# Substitutions in a minibinder against a MIP18 family-like domain

The binder covers a surface made mostly of loops on a MIP18 family-like domain-containing protein from Rhodospirillales. One loop presents an aspartate beside a valine, and another carries threonines and prolines. Toward the C-terminus, aromatic residues and methionines form a nonpolar patch, bordered by a glutamate and a serine.

Target sequence: MITEDEIREALRQVIDPDVGVNIVDLGLVESIRVAPEGIYVDLIMTTPACPQSAYLADQSERVAREAAKDELPVSVEVLDSPFWEPSRMSASAKAIMGWPG

Starting binder, 81 residues: PSVRELWEEFKRRAQAIIARYNPAEAIRRVEVAGREAERAMREELARHGSAEAEANFDEFMMLVEMQLMILYRRRERARQQ

Predicted structure:
Amino acid sequence: MITEDEIREALRQVIDPDVGVNIVDLGLVESIRVAPEGIYVDLIMTTPACPQSAYLADQSERVAREAAKDELPVSVEVLDSPFWEPSRMSASAKAIMGWPG
Amino acid sequence: PSVRELWEEFKRRAQAIIARYNPAEAIRRVEVAGREAERAMREELARHGSAEAEANFDEFMMLVEMQLMILYRRRERARQQ
């Protein structure tokens, strides 16, 4: 069975079009749960009322489904909280942005 | 108020602004809110600076930069619609 870490690694393929950084390094992946019946991913957005939320959810579902070899259904939910903070970014993502780590 | 409290106040203001206004107006209002919070934080740092408060201030400046960058990009996409 595919692991949570494998799903998270696959989600690095999904790029936030507003920031140009993958959603894992941006800290948009709030949770991943792998269960016998399916895969559940919760996302947050860097900025409220994101018009790209459906796109990011669709891409996350696609990537997670591909990583699981289409053996499990995938459910992606975009949460309204918590409010995103820069501390959620990886050191590498902050470096790309020109920010101190 | 502490730097962290000023940061939390800014987040509440920014969320309300972004939810209410189109990108062009949201940019202007977030800039004003950010400068007001920055001024208050610099005053607090001058009175009661600490490593933790300085780190919170640095995080605040990154937050403002990110929000404005995204709002500018939303404005660009709205112009193309």

All structures here are computational predictions, and each outcome is calculated from the modelled interface rather than measured.

The binder meets the target with helices 1 and 3. Each candidate is made from the baseline, the best design so far, and compared with it.

## Candidate 1: E59R

With E59R, the binder is predicted to bind much worse. In helix 3, E59 rests against target S87 and hydrogen-bonds to its backbone. Arginine reverses the charge and cannot accept such a bond, a plausible cause, although the model cannot place this variant reliably. The starting design remains the baseline.

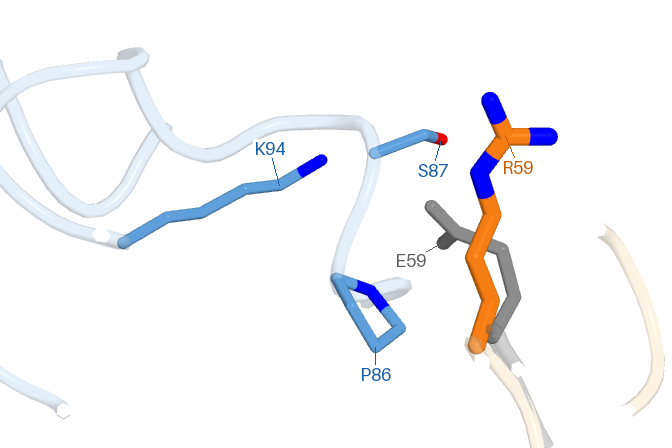
E59R, overlaid on the earlier design's pose near target P86, S87 and K94, with the old side chain gray, the new one orange and target residues blue. Here and below, any dashes link polar atoms that lie close in one sampled model; the text goes by what most predictions agree on, which may be fewer bonds.

## Candidate 2: I18Q+Q67F

I18Q+Q67F is less likely to bind, by the model. Binder I18, in helix 1, lies against target T47 and P48, while Q67, in helix 3, hydrogen-bonds to T47 and the T46 backbone. The variant's pose is too uncertain to show what replaces these contacts, and neither substitution can be blamed alone. Both are dropped.

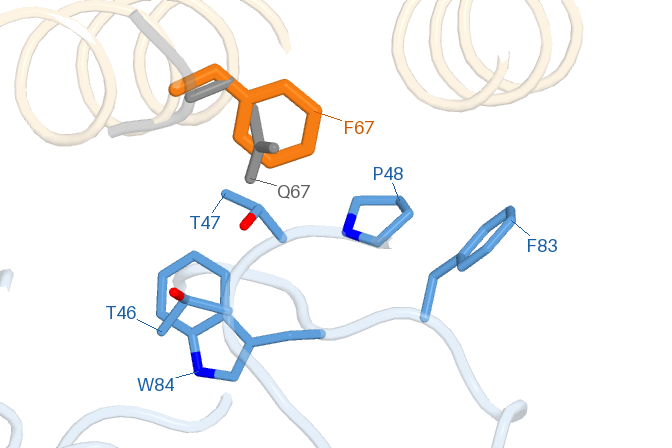
Q67F with target T46, T47, P48, F83 and W84.

## Candidate 3: Q67K

Q67K makes the modelled interaction weaker. Lysine keeps the bond to the target's T46 backbone and still touches T47, but no longer hydrogen-bonds to it. Binder R74 also leaves target P51, while binder R77 gains a bond to the P17 backbone. A full charge may be costly against this uncharged loop. Q67 stays.

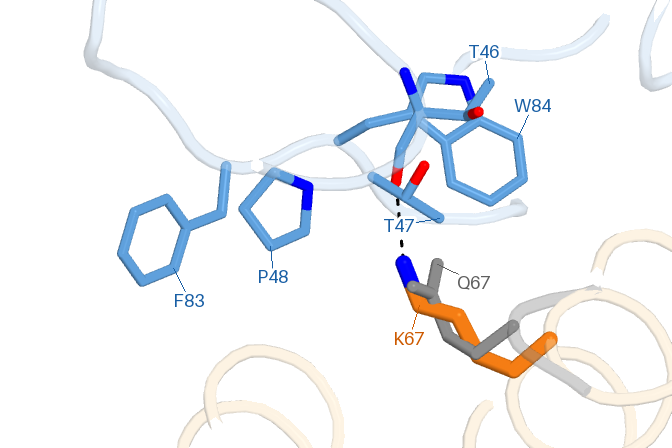
Q67K with target T46, T47, P48, F83 and W84.

## Candidate 4: W7Y

With W7Y, computed binding goes up sharply. The tryptophan in helix 1 only leans on target E85, whereas tyrosine hydrogen-bonds to it. A hydroxyl is a good partner for a carboxylate, which probably explains the gain. Elsewhere, binder L63 reaches target F83, and binder I18 loses target T47. W7Y enters the baseline.

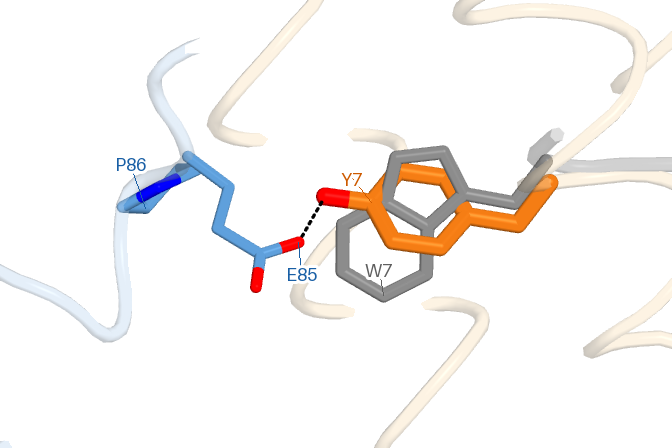
W7Y beside target E85 and P86.

## Candidate 5: L63V

L63V is predicted to impair binding. From helix 3, leucine spans target F83, W84 and P86. The shorter valine touches E85 and P86 but neither aromatic residue, suggesting that this position needs enough reach to cover the nonpolar patch. L63 is retained.

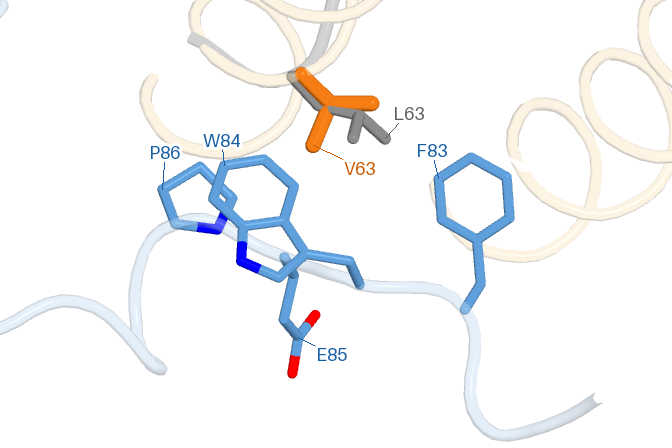
L63V with target F83, W84, E85 and P86.

## Candidate 6: E59R

E59R, now on the W7Y baseline, makes the modelled interaction much weaker. Glutamate sits against target P86 and S87, hydrogen-bonding to both the backbone and side chain of S87. Arginine finds no lasting contact, and binder L63 loses target W84. Those hydrogen bonds appear to outweigh any repulsion from the nearby target E85, and E59 stays.

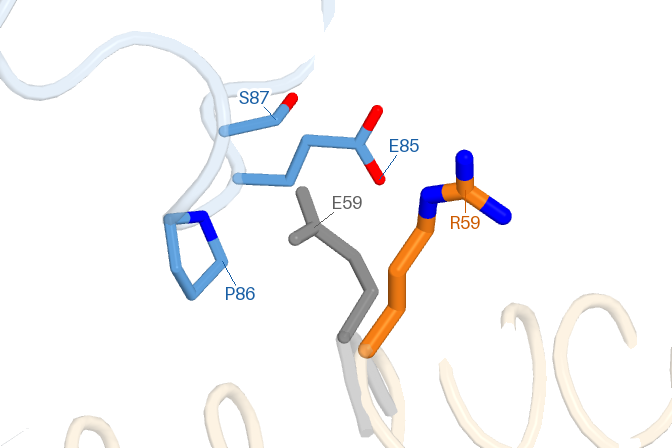
E59R with target E85, P86 and S87.

## Candidate 7: Y7Q

The Y7Q candidate is predicted to bind worse. Glutamine only grazes target E85, losing tyrosine's hydrogen bond, although binder Q67 picks up target F83. Polarity alone seems insufficient, perhaps because the rigid ring is what holds the donor within reach of the carboxylate. The baseline keeps Y7.

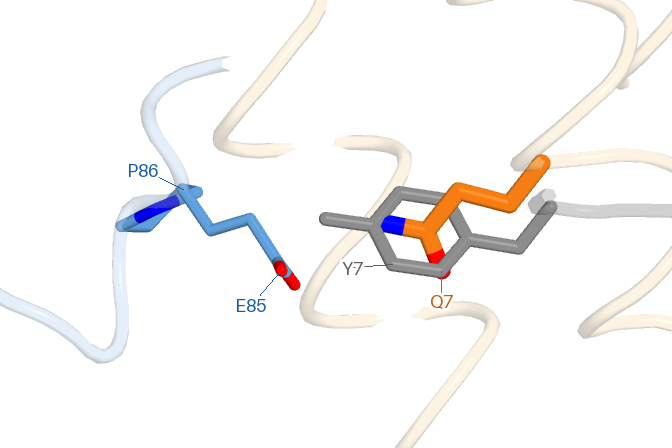
Y7Q beside target E85 and P86.

## Candidate 8: K11Y

K11Y leaves computed binding about the same. Both side chains reach from helix 1 to target F83, but tyrosine exchanges the salt bridge with E85 for a hydrogen bond to the W84 backbone. Binder I18 regains target T47, while binder L63 loses F83. The trades seem to cancel, and K11 stays.

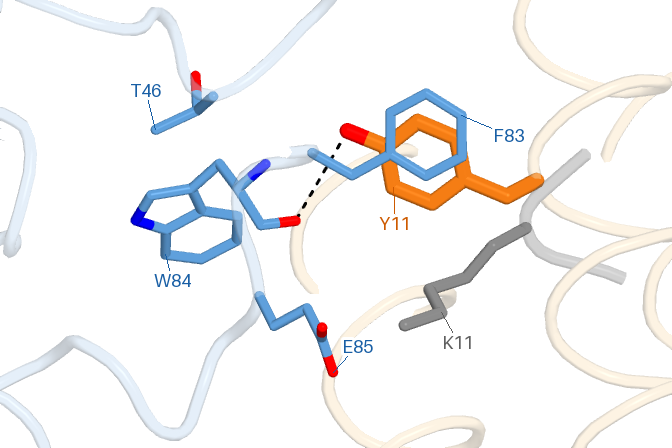
K11Y with target T46, F83, W84 and E85.

## Candidate 9: E59S

With E59S, computed binding goes down. Serine merely brushes target P86 and makes neither hydrogen bond to S87. New contacts from binder I18 and R74 to target T47 do not compensate. Although serine removes the like charge near target E85, it is probably too short to engage S87, and it is not adopted.

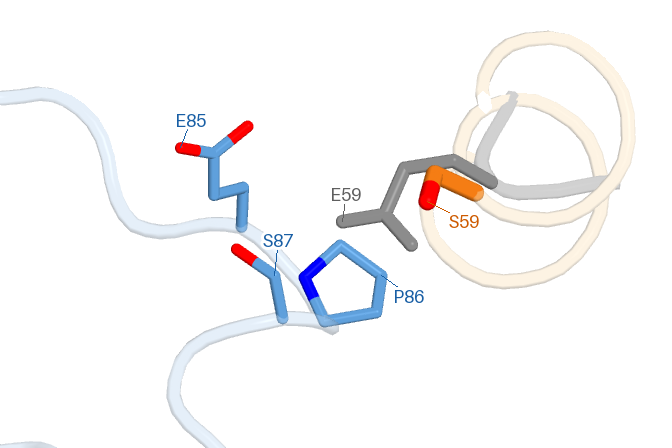
E59S with target E85, P86 and S87.

## Candidate 10: Y7K+R73A

Y7K+R73A is far less likely to bind, by the model. Lysine replaces the hydrogen bond to target E85 with a salt bridge. In helix 3, alanine gives up R73's bond to the target's D18 backbone and nearly all contact with that residue. Binder I18, E59 and L63 also lose packing against target P48, S87 and F83, respectively. The new salt bridge does not rescue the pair, but the loss cannot be assigned to either substitution. Neither is kept.

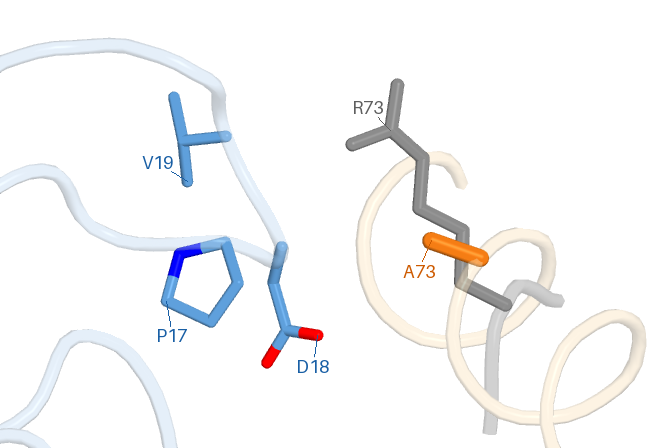
R73A with target P17, D18 and V19.

## Candidate 11: Q15N+L63F

Q15N+L63F is predicted to improve binding. In helix 1, asparagine keeps glutamine's contact with target P48, and in helix 3, phenylalanine keeps leucine's with W84 and P86. Both lose target F83 in this model, as does binder K11, while binder I18 shifts from P48 to T47. An aromatic ring may fit tryptophan and proline more closely, but the contacts do not clearly explain the gain, and neither substitution is tested alone. Both join W7Y in the baseline.

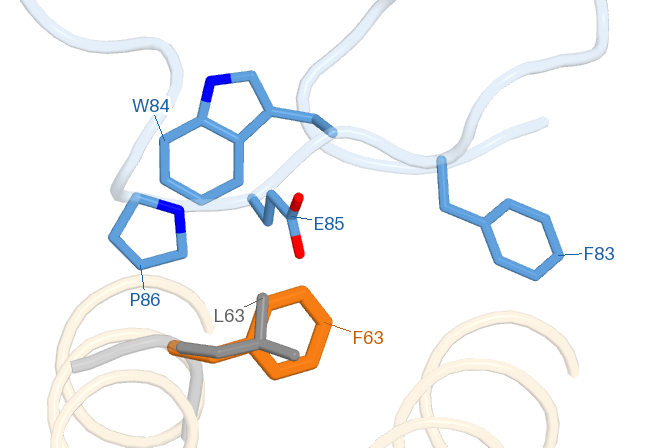
L63F with target F83, W84, E85 and P86.

## Candidate 12: E59D

With E59D, the modelled interaction is essentially unchanged. Aspartate still lies against target P86 and S87 and bonds to the S87 backbone, losing only the side-chain bond. Binder Y7 and K11 add packing against target E85 and F83, respectively. A carboxylate that reaches the backbone appears sufficient. The baseline keeps E59.

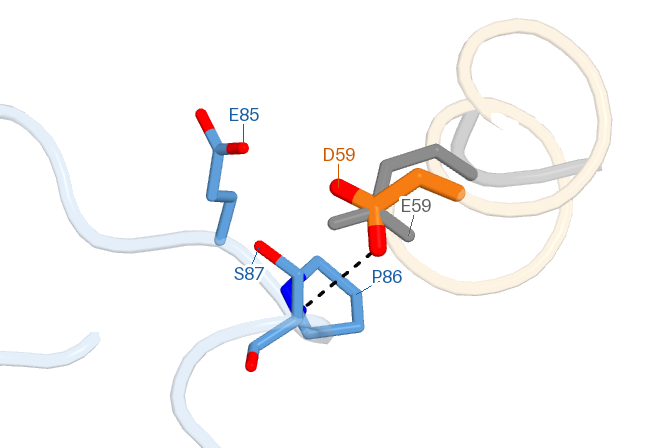
E59D with target E85, P86 and S87.

## Candidate 13: Q67L

Q67L makes the modelled interaction stronger. Glutamine's hydrogen bond to the target's T46 backbone disappears, and leucine only skims T46 and T47. Binder R74 gains target C50, while binder R73 loses its bond to the D18 backbone. These contacts offer little explanation. One possibility, consistent with the lysine result, is that a polar group here pays more to shed water than its bond returns. Q67L is carried forward.

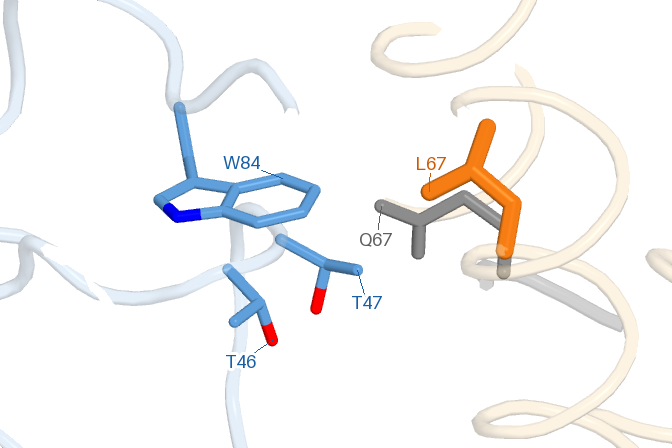
Q67L with target T46, T47 and W84.

## Candidate 14: M69L

The M69L candidate is predicted to bind about as well as the baseline. Methionine in helix 3 covers target V19 and M97, whereas leucine makes only a glancing contact with M97. Binder R73 moves its backbone hydrogen bond from target P17 to D18. The lost packing seems to matter little, and M69 stays.

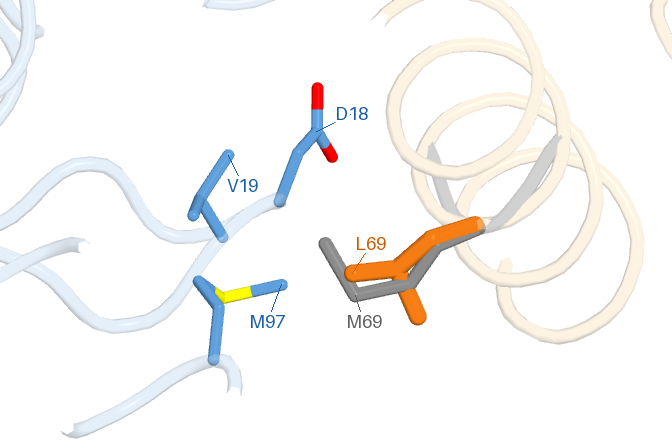
M69L with target D18, V19 and M97.

## Candidate 15: I18L+R74Y

With I18L+R74Y, computed binding goes down steeply. Leucine keeps target T47 and adds P48. In helix 3, tyrosine preserves R74's hydrogen bond to target T47 and its contact with P51, but loses C50 and the salt bridge with D18. Among other shifts, binder I70 moves from target D18 to T47, and binder A19 leaves P48. The missing charge pair is a likely cause, although the paired substitution prevents a firm assignment. Both are discarded.

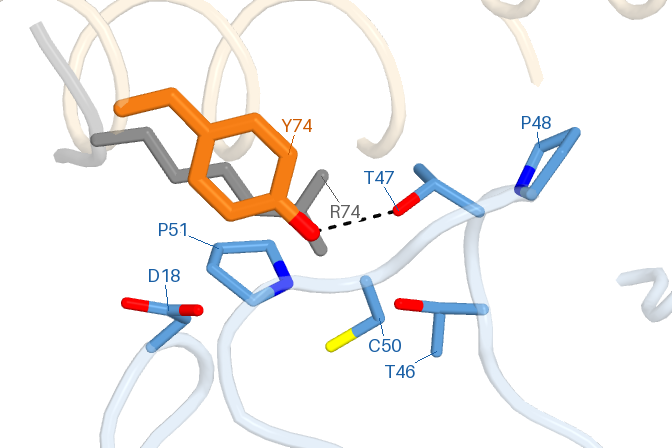
R74Y with target D18, T46, T47, P48, C50 and P51.

## Candidate 16: M62I+R77L

M62I+R77L, both in helix 3, is predicted to impair binding. Isoleucine retains methionine's contacts with target P86 and W99 and adds P100. Leucine has no stable partner, whereas R77 forms a salt bridge with target D18 and bonds to the P17 backbone. Binder E59 also loses its side-chain bond to target S87, and binder M66 loses target M97. Removing the arginine may be the main cost, but M62I could contribute. The baseline stands.

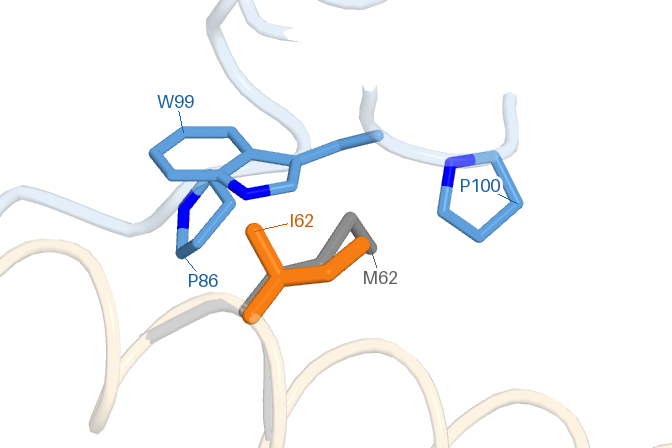
M62I with target P86, W99 and P100.

## Candidate 17: R73K

R73K is about as likely to bind as the baseline, by the model. Arginine's hydrogen bond to the target's P17 backbone gives way to lysine resting against D18. That bond appears dispensable when a long, positive side chain remains near the aspartate. R73 is retained.

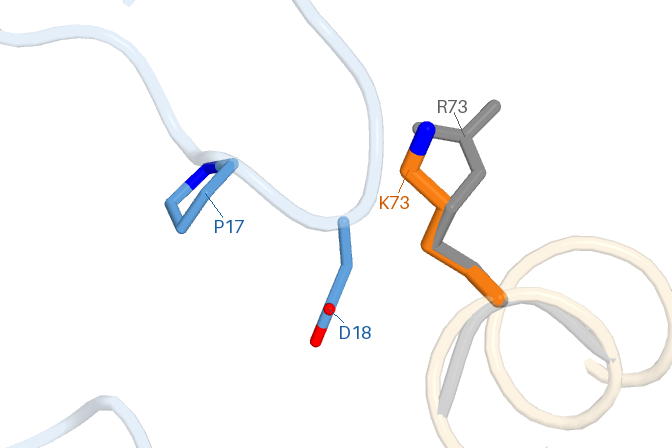
R73K beside target P17 and D18.

## The final design: W7Y+Q15N+L63F+Q67L

The best design overall carries W7Y+Q15N+L63F+Q67L and is predicted to bind much better than the start, with a confidently modelled interface.

Final sequence: PSVRELYEEFKRRANAIIARYNPAEAIRRVEVAGREAERAMREELARHGSAEAEANFDEFMMFVEMLLMILYRRRERARQQ

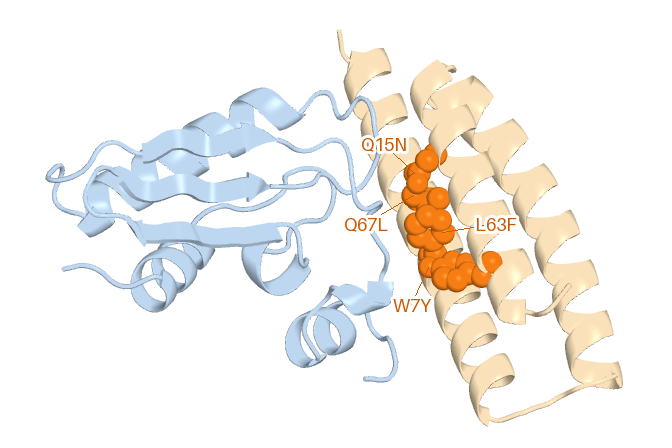
The final complex, with the target pale blue, the binder pale orange and the side chains that differ from the start as orange spheres.

## What this target wants from a binder

Around target E85 and S87, the predictions favor well-placed hydrogen bonds: tyrosine at binder position 7 and either acidic residue at 59. Tryptophan and glutamine at 7 fare worse, as do serine and especially arginine at 59.

Over the nonpolar patch, they favor a large hydrophobic residue at binder position 63 that reaches target W84 and P86. Phenylalanine, tested together with N15, does best, and valine falls short. Binder M62, E65, M66 and I70 supply further contacts, with M66 spanning target V19, W84, M89, M97 and W99, though none is varied alone. At binder position 67, leucine is preferred to glutamine, while lysine is disfavored, as is phenylalanine when paired with I18Q.

Near target D18, the predictions favor keeping binder R74 and R77 as salt-bridge partners, with arginine or lysine at 73. Binder positions 11 and 69 are more forgiving, accepting tyrosine and leucine, respectively. Removing positive charge at 73, 74 or 77 is best avoided: every candidate that does so lowers computed binding, although each also carries a second substitution.